Scientist: How does a binder hold a surface that mixes tyrosine rings and greasy side chains with acidic groups and exposed backbone? It has to cover the nonpolar parts without leaving polar atoms short of partners. That is the problem at this site on the Immunity protein 63 domain-containing protein from Thalassospira.

The target sequence is: MIPEYENILSSIKPPLADVGFCLIDNSDFLAEFETTDGWKIKFEGERYYRPLIEISITPPEEDDGYSVRILMECFWEVKGGKSTPPTAVNQANFINERLRGWISKKENYEIYYKKKNEVIGG

The starting 68-residue minibinder is: GIDFAAFTSKLGQRAVSLFKEVLSLLKDEEQRQHLRDRMRDLEENGPKDPKKITDFVMFLVRLKAHVQ

Colleague: All the structures and outcomes here are computed, with no experimental check. Each trial makes one or more swaps in the template, the best binder so far, and is compared with it.

Scientist: The first trial is Q31T/F59K. Binder Q31, in helix 2, hydrogen-bonds with target Y48 and Y49, while F59, in helix 3, lies against target E46, Y49 and L52. What happens?

Colleague: The pair is predicted to weaken binding greatly. No reliable bound arrangement emerges, so there are no new contacts to interpret, and neither swap can be singled out.

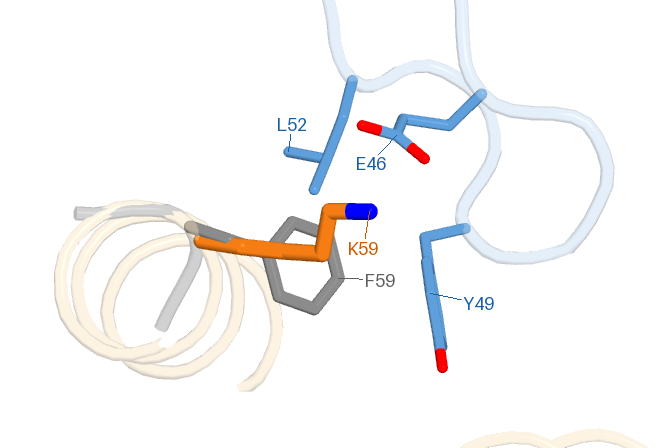
F59K near target E46, Y49 and L52, with the old side chain gray, the new one orange and target residues blue. Each close-up shows one of several predicted models, with close polar atoms joined by dashes; the discussion ignores those that don't recur across predictions.

Scientist: What about R62L? That helix 3 arginine forms a salt bridge with target E54.

Colleague: It is predicted to impair binding. Leucine touches target R69 instead, which probably cannot repay the lost charge pairing.

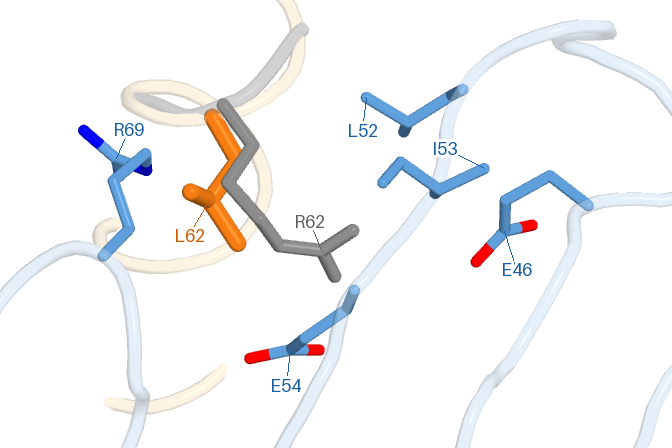
R62L with target E54 and R69.

Scientist: And F59L/R62E? These replace the ring resting on target E46, Y49 and L52, and the partner of target E54.

Colleague: The predicted effect is strongly negative, and the binder has no dependable placement. A carboxylate near E54 may be repelled, though the smaller residue at 59 could also contribute.

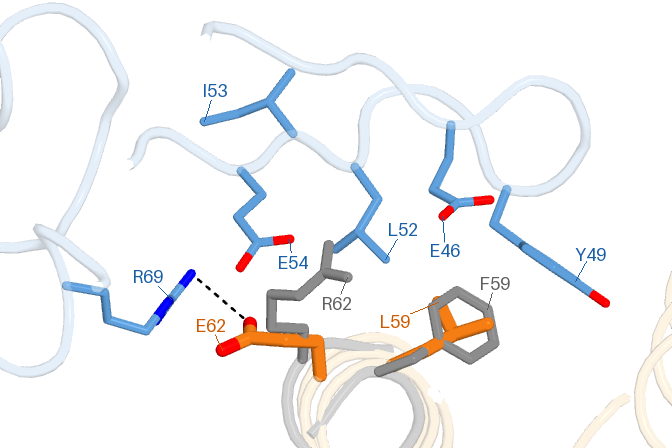
F59L/R62E beside target E46, Y49, L52 and E54.

Scientist: Over in helix 1, binder L11 leans on target I120. What does L11V do?

Colleague: Predicted binding is essentially unchanged, so the template stays. The shorter valine only grazes I120, suggesting that this contact contributes little.

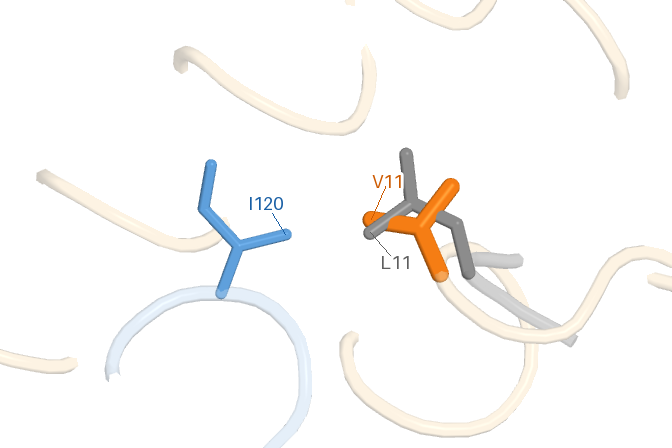
L11V next to target I120.

Scientist: Next is H34L/R62W. Binder H34, in helix 2, touches target Y48 and Y49 and hydrogen-bonds to the latter, while R62 pairs with target E54.

Colleague: This is predicted to destabilize the complex severely, leaving no trustworthy bound structure. Bulky, neutral tryptophan cannot replace a salt bridge, but its share of the loss is unknown.

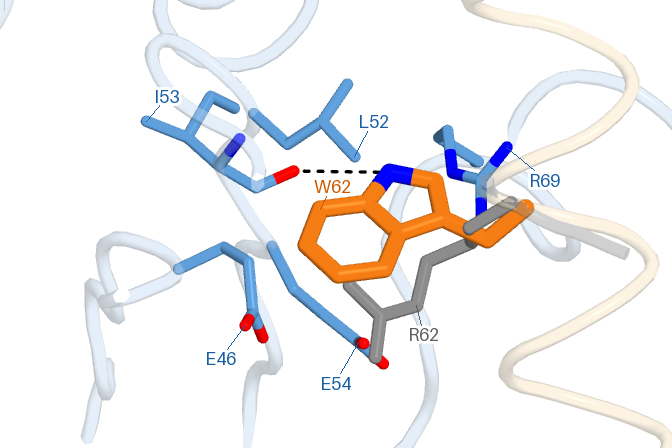
R62W among target L52, I53, E54 and R69.

Scientist: How about R14F/R62T? Binder R14, in helix 1, hydrogen-bonds to the backbone of target I120 and touches G121. Binder R62 again starts out paired with target E54.

Colleague: Binding is predicted to weaken sharply, and the binder's position becomes uncertain. Losing polar links at two separate parts of the site is a plausible cause.

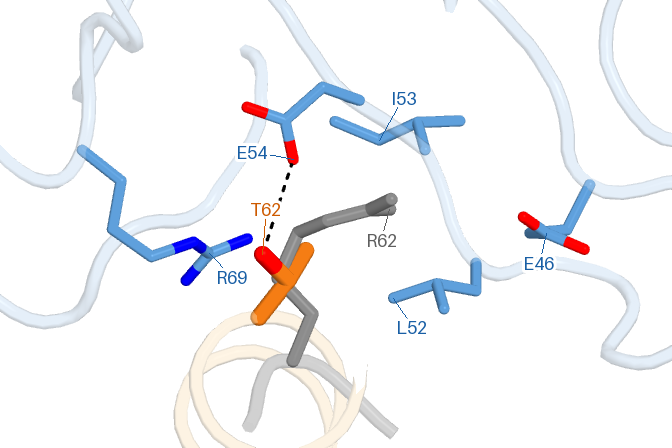
R62T with target L52, I53, E54 and R69.

Scientist: Q31L/H34L changes two helix 2 residues whose side chains hydrogen-bond to the target, Q31 to the Y48 backbone and H34 to Y49. How does it fare?

Colleague: It is predicted to impair binding greatly. Binder L31 touches both tyrosines and L34 only Y48, and both side-chain hydrogen bonds vanish. Binder R38 gains a salt bridge to target E46, while binder E30 leaves Y48. Stranding a target backbone group without its glutamine partner may be costly, although that swap is not isolated.

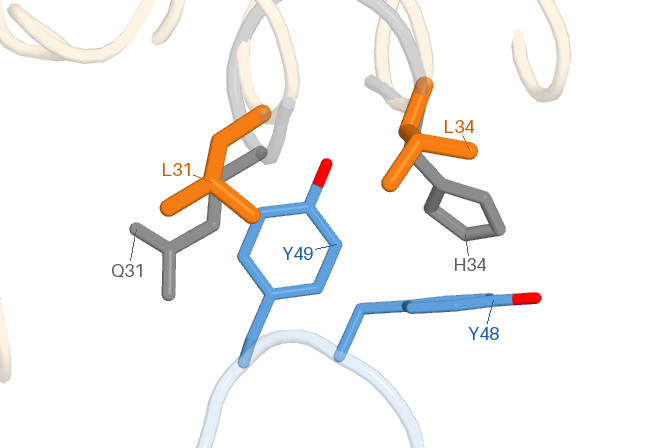
Q31L/H34L against target Y48 and Y49.

Scientist: Then V57I/V61K, in helix 3, where V57 touches target I120 and V61 touches target V119?

Colleague: The predicted effect is negative. Isoleucine keeps the I120 contact, and lysine touches V119 and I120 while hydrogen-bonding to the target backbone at V119 and G122. These contacts don't explain the decline.

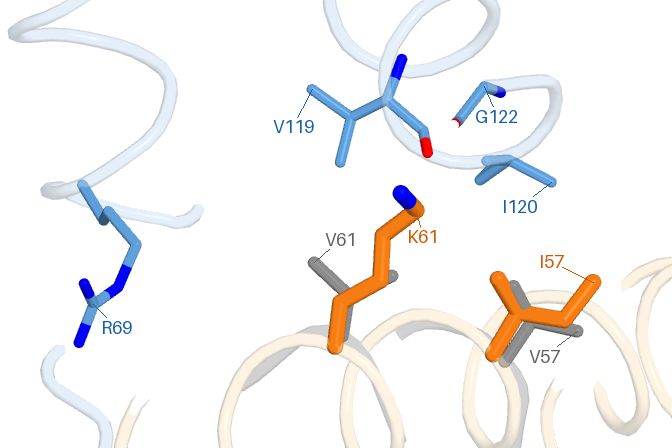
V57I/V61K near target V119, I120 and G122.

Scientist: What of H34V alone? The histidine sits against target Y48 and Y49, with its hydrogen bond to Y49.

Colleague: It is predicted to strengthen binding, and this design becomes the template. Valine gives up the hydrogen bond but touches both rings. Binder L26 and R38 now reach target Y49, and R38 forms a salt bridge with target E46, which binder F59 no longer touches. A compact side chain may let its neighbours close around the tyrosine.

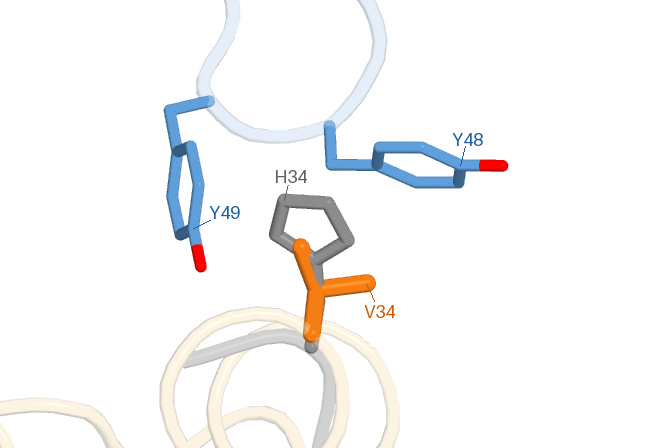
H34V beside target Y48 and Y49.

Scientist: In that template, binder L26 rests on target Y49 from a loop. What follows from L26E?

Colleague: It is predicted to destabilize the complex greatly. Glutamate touches and hydrogen-bonds to Y49, and some packing appears elsewhere, but binder Q31 loses its hydrogen bonds to both target tyrosines and binder E30 loses Y48. The new charge seems to disturb how helix 2 sits.

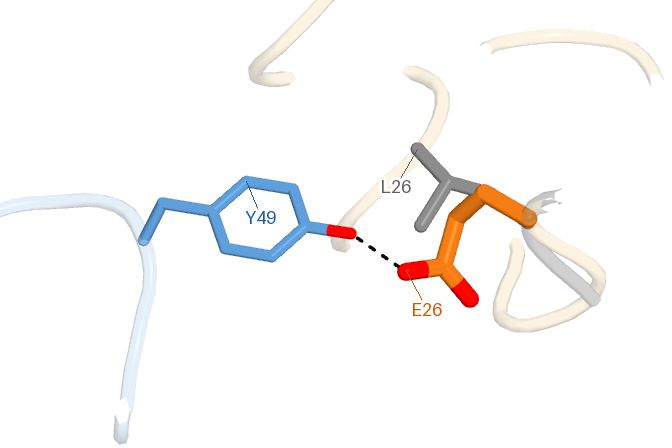
L26E at target Y49, with the old binder laid onto the new pose.

Scientist: Now V34H/M58Y. Binder V34 touches both target tyrosines, and M58, in helix 3, lies against target I70 and I120.

Colleague: Together they are predicted to weaken binding. Binder Y58 hydrogen-bonds to target E54 and S67 and touches I70. Histidine regains its bond to target Y49, but the contacts made by binder L26 and R38 disappear. Undoing H34V probably costs something, which leaves the tyrosine's own effect unclear.

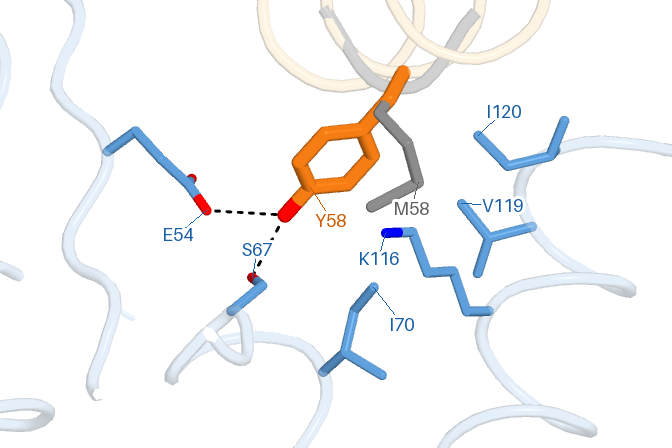
M58Y among target E54, S67, I70 and I120.

Scientist: And R62K? In the current template, the arginine pairs with target E54, touches L52 and hydrogen-bonds to the I53 backbone.

Colleague: The predicted effect is neutral, so arginine stays. Lysine preserves all those interactions. Given the result with leucine, a long, positively charged hydrogen-bond donor appears to be what suits this position.

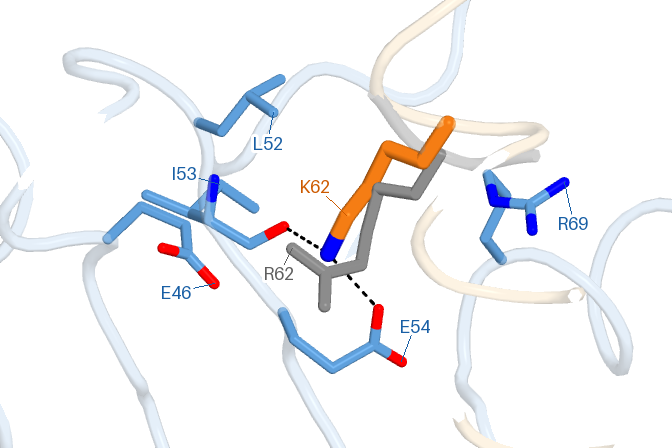
R62K with target L52, I53 and E54.

Scientist: What does V34M do, where valine contacts target Y48 and Y49?

Colleague: It is predicted to impair binding. Methionine touches only Y48, and binder R38 loses its contact with Y49. Leucine at 34 also reached only Y48, so valine's short, branched shape may fit the pair of rings better than a longer greasy chain.

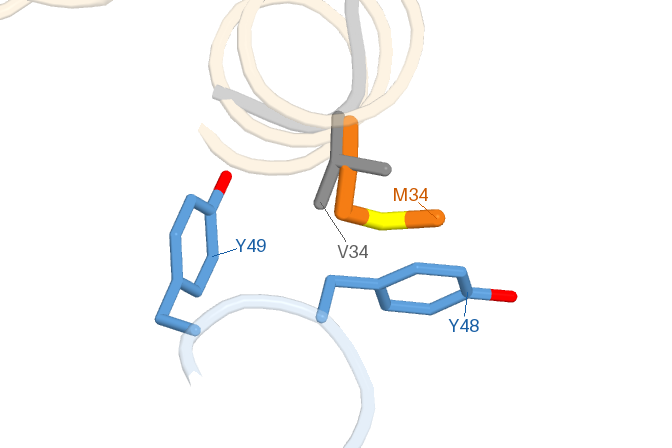
V34M against target Y48 and Y49.

Scientist: Consider Q31Y/L63Y. Binder Q31 hydrogen-bonds with target Y48 and Y49, and L63, in helix 3, nestles against target Y49 and L52.

Colleague: The predicted effect is heavily negative, with no credible docking of the binder. Two added rings might crowd the target's tyrosine loop, but there are no contacts to confirm that.

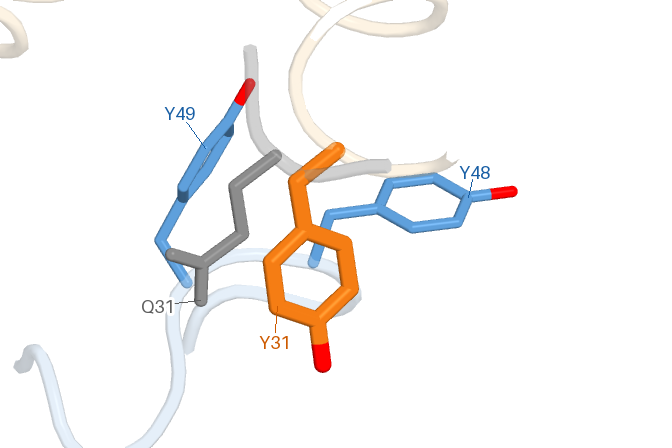
Q31Y near target Y48 and Y49.

Scientist: And Q31Y/F59Y? That replaces the same hydrogen-bonding glutamine, along with the phenylalanine now resting on target Y49.

Colleague: It is predicted to weaken binding by a large margin. Binder Y31 touches both target tyrosines without hydrogen-bonding, while binder Y59 bonds to target E46 and touches L52. Binder E30, V34 and L35 each lose a tyrosine contact. Every pair that replaces Q31 fares badly, which suggests that it anchors helix 2, without proving it.

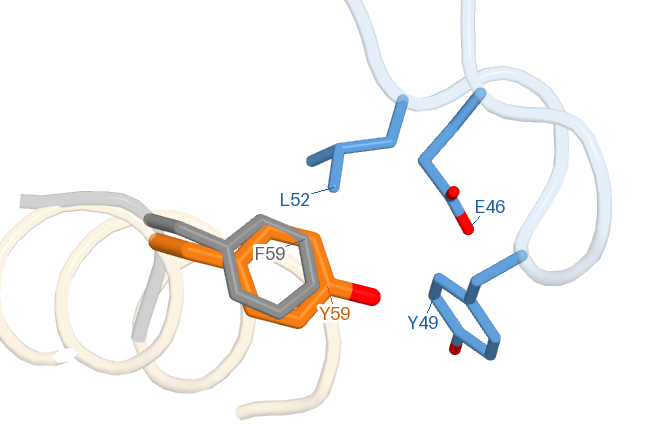
F59Y with target E46, Y49 and L52.

Scientist: What about R38N/F59K? Binder R38, in helix 2, forms the salt bridge to target E46, and both old residues touch target Y49.

Colleague: These swaps are predicted to destabilize the complex. Asparagine makes no lasting contact, while lysine takes over the E46 salt bridge and touches Y49. Relocating the charge apparently does not make up for losing the arginine and the ring together.

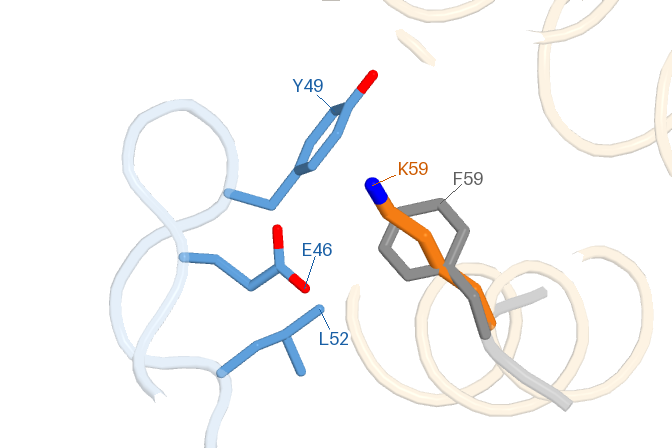
F59K beside target E46, Y49 and L52.

Scientist: How does M58Y/H66Q fare? Both are in helix 3, with M58 against target I70 and I120, and H66 against target P51 and L52.

Colleague: The pair is predicted to improve binding, and both swaps enter the template. Binder Y58 hydrogen-bonds to target S67 and covers I70, V119 and I120, although binder V61 loses V119. Binder Q66 touches target L52 and hydrogen-bonds to the backbone of Y49, R50 and L52. Each plausibly helps by combining packing with polar bonds, but the credit cannot be divided.

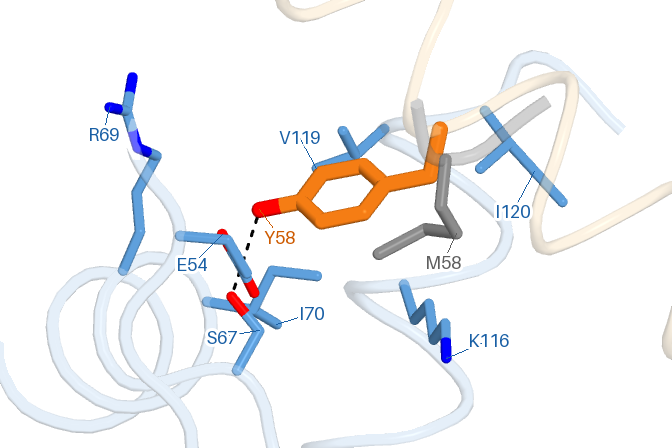
M58Y among target S67, I70, V119 and I120.

Scientist: Which design comes out best overall?

Colleague: The one carrying H34V/M58Y/H66Q, which is predicted to bind far better than the start, with a confidently modelled interface.

Its sequence is: GIDFAAFTSKLGQRAVSLFKEVLSLLKDEEQRQVLRDRMRDLEENGPKDPKKITDFVYFLVRLKAQVQ

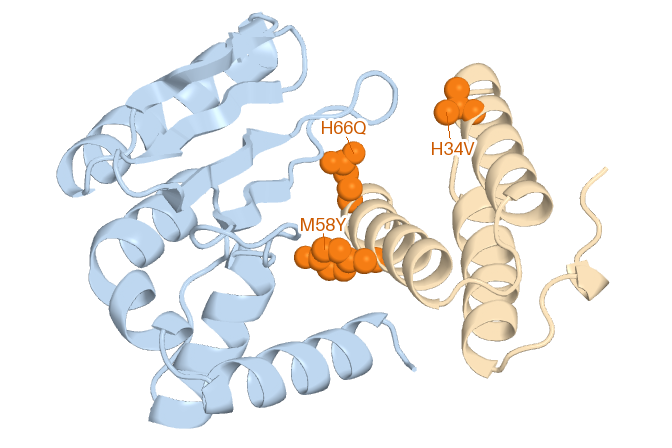
The final complex, with the target pale blue, the binder pale orange and the side chains of H34V/M58Y/H66Q as orange spheres.

Scientist: So what does this target want from a binder?

Colleague: Around target Y48 and Y49, the predictions favor a compact valine at binder position 34, leucine at 26 and, on evidence from paired swaps, glutamine at 31 and phenylalanine at 59. They favor arginine at 38, facing target E46, and arginine or lysine at 62, near target E54, although in the final model R62 keeps only its bond to the target's I53 backbone. Tyrosine at 58 and glutamine at 66 are favored together, one covering the target's nonpolar patch and the other pairing with its loop backbone.

They disfavor glutamate at binder position 26, a longer greasy chain at 34 and loss of the positive charge at 62. Extra hydrogen bonds alone do not assure better predicted binding, especially when they come at the expense of the binder's hold on the two tyrosines.